Nanobody design against a RelE family toxin

The target was a type II toxin-antitoxin system RelE family toxin from Sphingobacteriaceae, possibly a single domain of it: MNFEIEISEAFRKAAKSLAKKHPSFKKDLTEFLEILAEKPTSGTPLGGGLYKVRMSISSKGKGKSGGARVIICVIFKHGKILLADIYDKSDFDTVDEKRIIKNLRSEGFDI

The starting binder was a 113-residue nanobody: DVQLVESGGGLVQPGGSLRLSCAASESISRINFLAWYRQGPGEQRELVAVIILGEFIRYADSVKGRFTISRDNAKNMVYLLMSNLRPEDTAVYYCNRLRSSPWGQGTQVTVSS

The site comprised a target strand (E4 to I7), the nearby loop residue N2, and helical stretches spanning F11 to A19 and F25 to E38. It mixed hydrophobic side chains such as I7, F11, L29 and L33 with basic R12, K16, K26 and K27 and acidic E4, E6, E34 and E38. Numbering runs sequentially along each chain, without an antibody scheme. Every structure and binding outcome here was computed, and none was measured.

1. With F to L at position 33 (CDR1), I to L at 52 (CDR2) and L to K at 98 (CDR3), predicted binding dropped sharply from the start. Binder F33 had rested on target I5, I7 and L33, binder I52 on target T30, and binder L98 on target L33 and E34. The mutant had no reliable pose. Losing a ring and putting a charge beside target L33 may both have hurt.

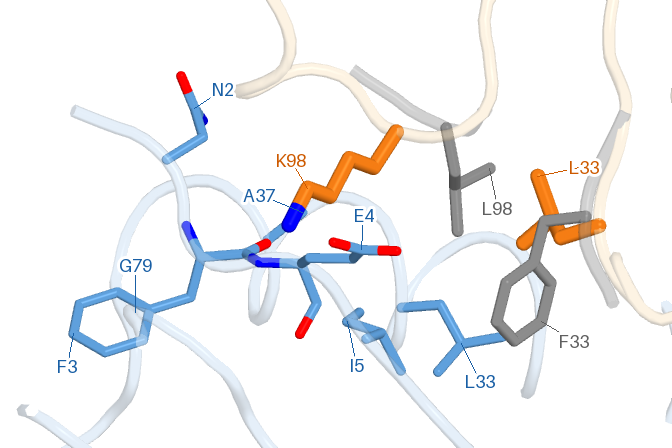
L98K and F33L near target I5, L33 and A37, laid onto the earlier pose, with old side chains gray, new ones orange and target residues blue. Dashes in these pictures mark polar contacts in a single prediction; some don't hold up in repeat predictions, and the text doesn't count them.

2. With N to L at position 32 (CDR1), F to Y at 56 and R to K at 58 (both CDR2), affinity probably sank far below the running best, still the start. Binder N32 had hydrogen-bonded to target R12, which leucine's side chain cannot do. Binder F56 had lain against target K16, A19 and K26, and binder R58 against target K26, K27 and T30. No dependable pose emerged to show which edit mattered.

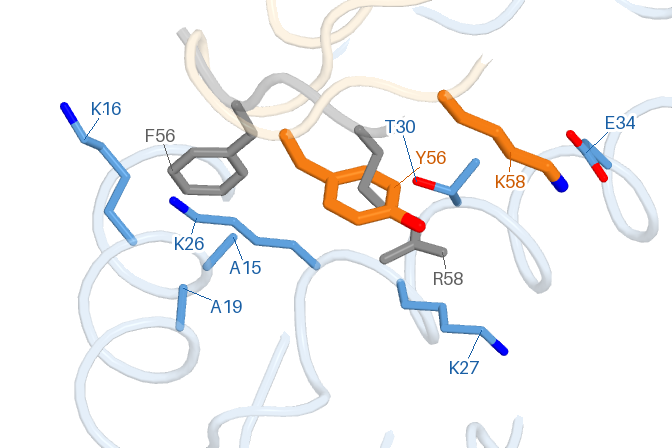
F56Y and R58K beside target K16, A19, K26, K27 and T30.

3. Our model estimated that E to I at position 55, R to H at 58 (both CDR2) and L to T at 98 (CDR3) greatly boosted binding. Binder I55 still touched target K16, though without glutamate's salt bridge. Binder H58 kept target K27 and T30, and being mostly neutral, it may have eased repulsion from that lysine-rich helix. Binder T98 met target A37 instead of L33 and E34. Meanwhile, binder F33 moved from the strand toward target T30 and E34, and binder N32 traded its hydrogen bond to target R12 for one to the backbone of target I5. The edits shared the credit and became the running best.

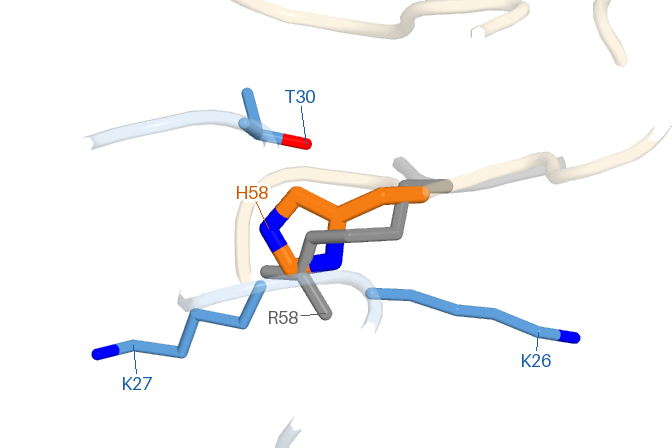
R58H beside target K26, K27 and T30.

4. Given N to Y at position 32 (CDR1), predicted binding rose. Asparagine had hydrogen-bonded to the backbone of target I5 and touched target I7, whereas tyrosine lay along target I5, E6 and I7. Broader coverage of the strand apparently outweighed the lost bond. Y32 was carried forward.

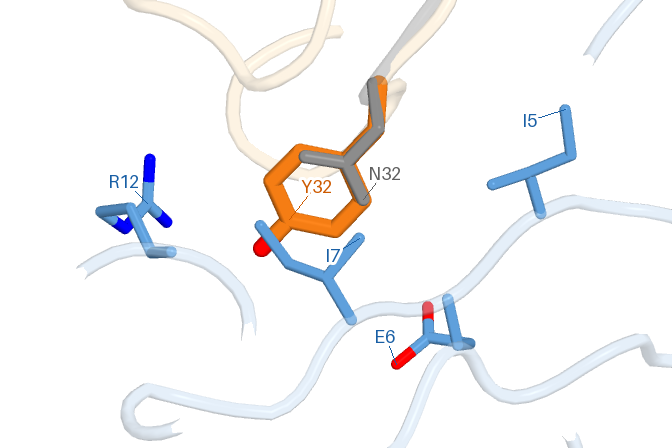
N32Y beside target I5, E6, I7 and R12.

5. The mutant with L to R at position 53 (CDR2), R to P at 97 and S to A at 101 (both CDR3) probably fell far below the running best in affinity. None of the new residues held a steady contact. Binder L53 had covered target I7, F11 and L29 and made a backbone hydrogen bond to target R12, a neighbor likely to repel arginine. Proline removed the salt bridge from binder R97 to target E4, while binder S101 had only grazed target N2. Binder I55 shifted onto target I7, F11 and A15, evidently without making up the loss.

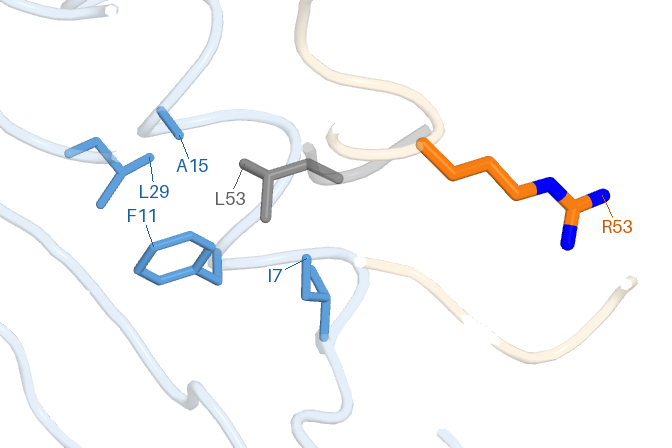
L53R beside target I7, F11, A15 and L29.

6. Our model estimated that R to Y at position 30 (CDR1), F to S at 56 (CDR2) and T to G at 98 (CDR3) greatly diminished binding. The complex could not be placed with confidence. The edits removed a salt bridge to target E6, a ring nestled among target A15, A19, F25, K26 and L29, and a contact with target A37. Serine was probably too small and polar to replace that ring.

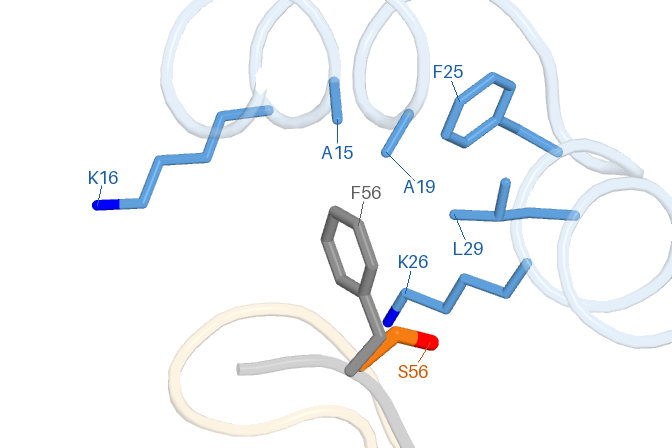
F56S laid onto the earlier pose, among target A15, K16, A19, F25, K26 and L29.

7. With Y to Q at position 32 (CDR1), R to E at 99 and P to A at 102 (both CDR3), predicted binding dropped steeply. Binder Q32 kept target I5 and I7 but lost E6, and binder A102 lost proline's faint touch on target N2. Binder R99 had formed a salt bridge with target E34, whereas E99 lay by target F3 and E4 and hydrogen-bonded to the I5 backbone. The bridge from binder R97 to target E4 also disappeared, suggesting that the charge reversal unsettled CDR3 on this acidic surface.

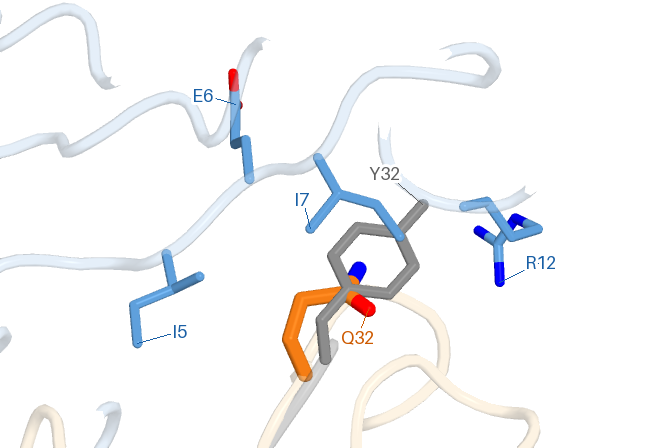
Y32Q beside target I5, E6, I7 and R12.

8. The mutant carrying F to Q at position 56 (CDR2), R to K at 97 and R to L at 99 (both CDR3) probably bound far more weakly than the running best. Its pose was uncertain. Glutamine replaced the ring between the target helices, and leucine could not pair with target E34. Lysine kept the charge that had paired with target E4, but its own effect was unresolved.

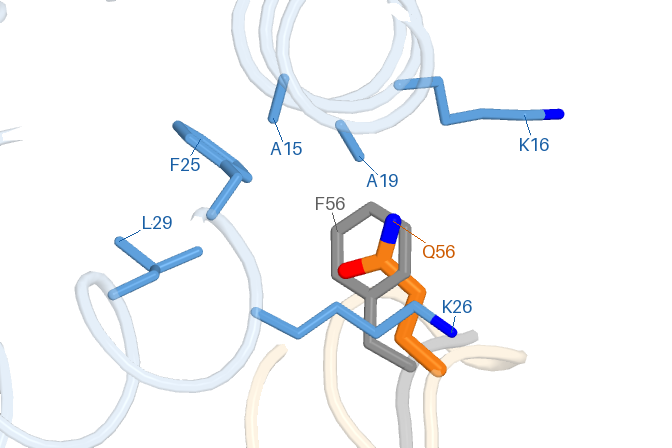
F56Q among target A15, K16, A19, F25, K26 and L29.

9. Our model estimated that V to L at position 50 (CDR2), S to A at 100 and S to L at 101 (both CDR3) weakened binding severely. No trustworthy pose was found. Binder V50 had sat against target T30, where leucine may have been too bulky. Both serines had brushed target N2, and S100 also target A37 and E38, contacts too light to explain the loss.

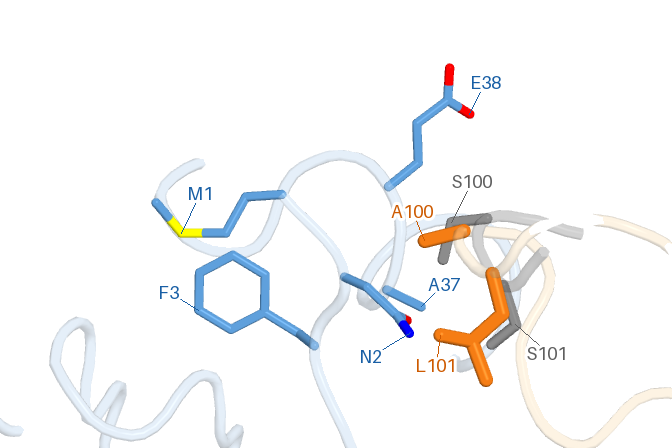
S100A and S101L laid onto the earlier pose, near target N2, A37 and E38.

10. Given P to Y at position 102 (CDR3), predicted binding fell sharply. Proline had scarcely reached target N2, yet this edit alone left no convincing pose. The contacts did not account for that, although proline's rigid backbone may have helped shape the loop.

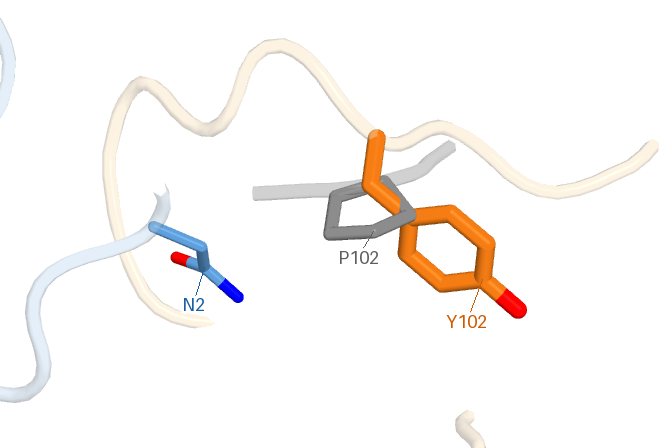
P102Y laid onto the earlier pose, near target N2.

11. With Y to D at position 32 (CDR1), affinity probably sank far below the running best. The pose shifted, and aspartate formed a salt bridge with target K26 in place of tyrosine's contacts with target I5, E6 and I7. Binder F33 lost target T30 and E34, and binder I52 lost target L29. An acid probably suited the strand poorly, given target E4 and E6, and a new salt bridge elsewhere did not compensate.

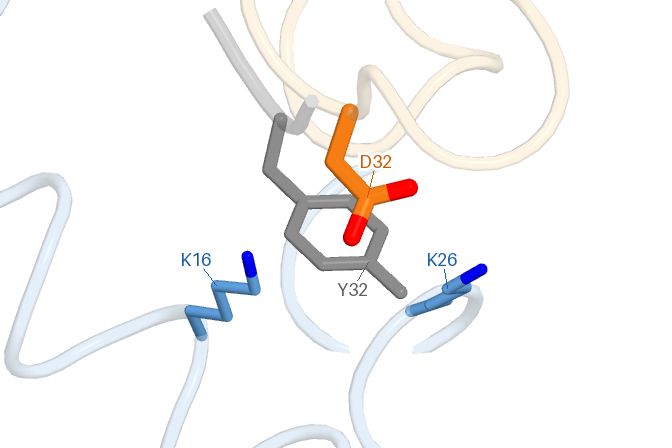
Y32D with target K16 and K26, the old binder laid onto the new pose.

12. Our model estimated that R to G at position 30, Y to N at 32 (both CDR1) and L to E at 53 (CDR2) boosted binding. Glycine gave up the salt bridge to target E6. Binder N32 touched target I7 and hydrogen-bonded to both target R12 and the I5 backbone. Binder E53 kept the backbone bond to target R12, whose charge it may have complemented, but lost leucine's hydrophobic contacts. Binder I55 took over target I7 and F11 and added A15. Binder F56 lost target A15 and A19, and binder R99 its salt bridge to target E34. All three edits entered the running best, and the return of asparagine suggested that the better residue at 32 depended on its neighbors.

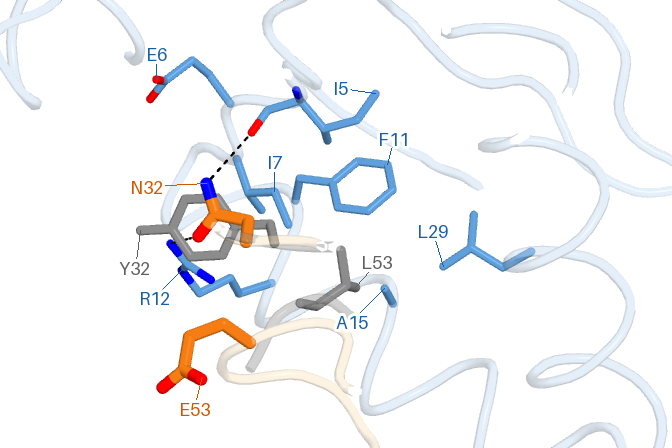
Y32N and L53E near target I5, I7, F11, R12 and L29.

13. With I to R at position 31, N to R at 32 (both CDR1) and E to Q at 53 (CDR2), predicted binding dropped greatly. Binder R31 turned a faint contact with target E4 into a salt bridge, and binder R99 regained its bridge to target E34. However, binder R32 lost both of asparagine's hydrogen bonds, keeping only target I7, and binder Q53 lost the bond to target R12. Those bonds, or the charge balance near target R12, probably mattered more than the added bridges.

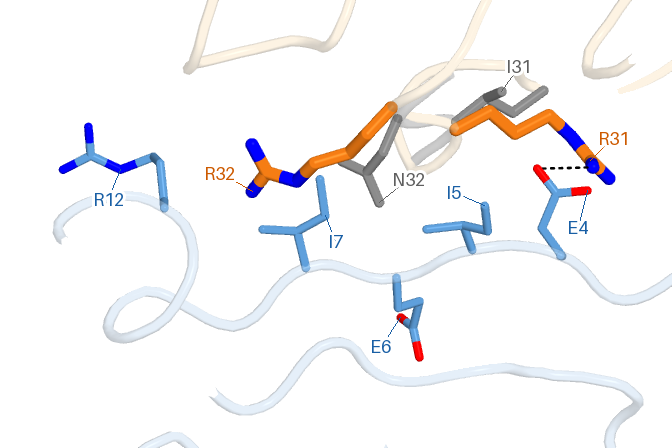
N32R and I31R near target E4, I5, E6, I7 and R12.

14. The mutant with F to H at position 33 (CDR1), F to W at 56 (CDR2) and T to S at 98 (CDR3) probably fell far short of the running best in affinity. It had no well-defined pose. Histidine brought polarity to the contact with target T30, L33 and E34, tryptophan may have crowded target F25, K26 and L29, and serine lacked a methyl group to offer target A37. Their effects could not be separated.

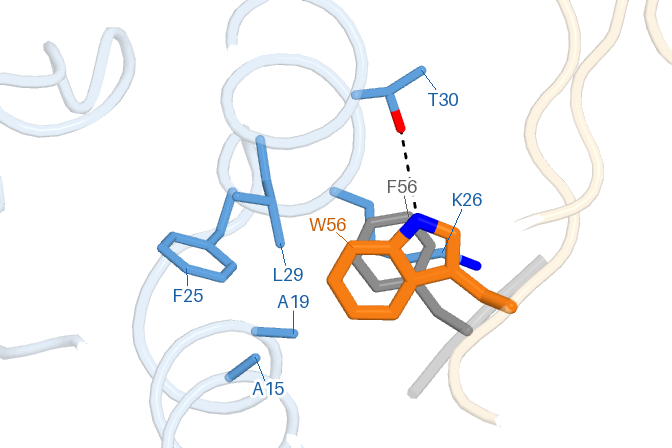
F56W near target F25, K26, L29 and T30.

15. Our model estimated that F to I at position 56 (CDR2) diminished binding. Isoleucine kept target K26 but no longer reached F25 or L29. Binder N32 also lost its bond to target R12, and binder I55 its contact with target K16. Hydrophobicity alone was apparently insufficient without phenylalanine's reach and flat shape.

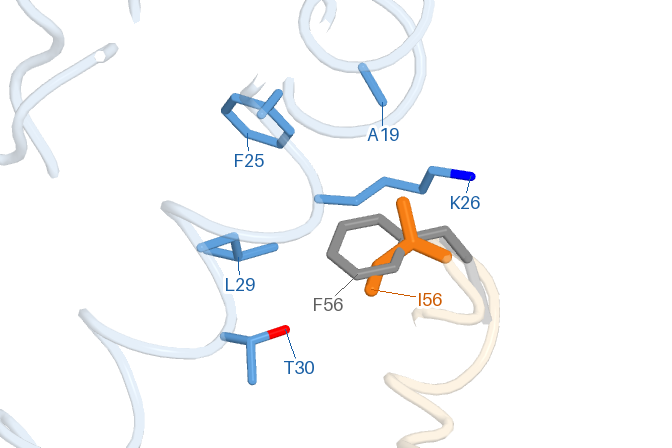
F56I near target F25, K26 and L29.

16. Given F to N at position 56 (CDR2), R to K at 99 and S to T at 101 (both CDR3), predicted binding dropped heavily. Binder N56 kept only target K26, again leaving F25 and L29, which plausibly contributed. Binder K99 stayed against target E34, moved its backbone hydrogen bond from there to target N2, and formed a salt bridge with target E38. Binder T101, like serine, just skimmed target N2.

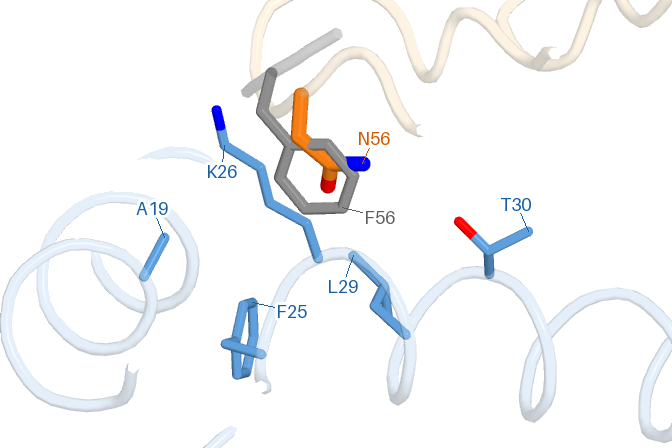
F56N near target F25, K26 and L29.

The best design overall was mutant 12, predicted to bind far better than the start and with a confidently modelled interface. It carried G30, E53, I55, H58 and T98, with position 32 back at its original asparagine: DVQLVESGGGLVQPGGSLRLSCAASESISGINFLAWYRQGPGEQRELVAVIIEGIFIHYADSVKGRFTISRDNAKNMVYLLMSNLRPEDTAVYYCNRTRSSPWGQGTQVTVSS

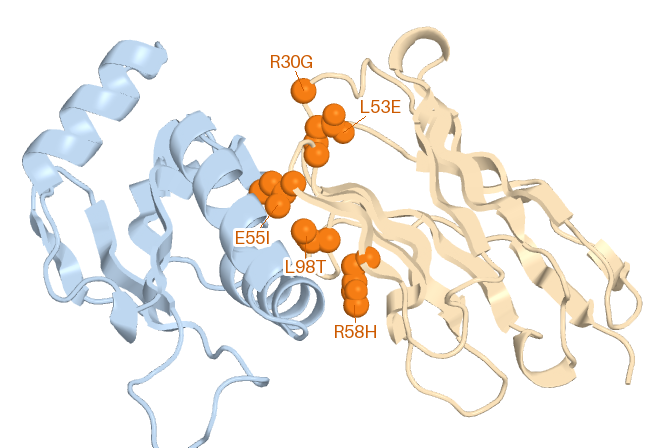
The final complex, with the target pale blue, the binder pale orange and side chains that differ from the start as orange spheres.

The predictions favored a hydrophobic center on the binder: I55 across target I7, F11 and A15, F56 against target F25, K26 and L29, I52 on target L29 and L33, and F33 on target T30, L33 and E34. Every mutant that replaced F56 fared worse, although only isoleucine was tried alone. At the target strand, they favored binder position 32 either covering the surface with tyrosine or hydrogen-bonding with asparagine.

Around that center, the favored design had E53 by target R12, a mostly neutral H58 by target K26 and K27, and a small T98 on target A37, each introduced alongside other edits. It retained R97 by target E4, and Y37 and R99 by target E34. The predictions argued against aspartate at binder position 32, tyrosine in place of P102, and gaining salt bridges at the expense of close packing or hydrogen bonds.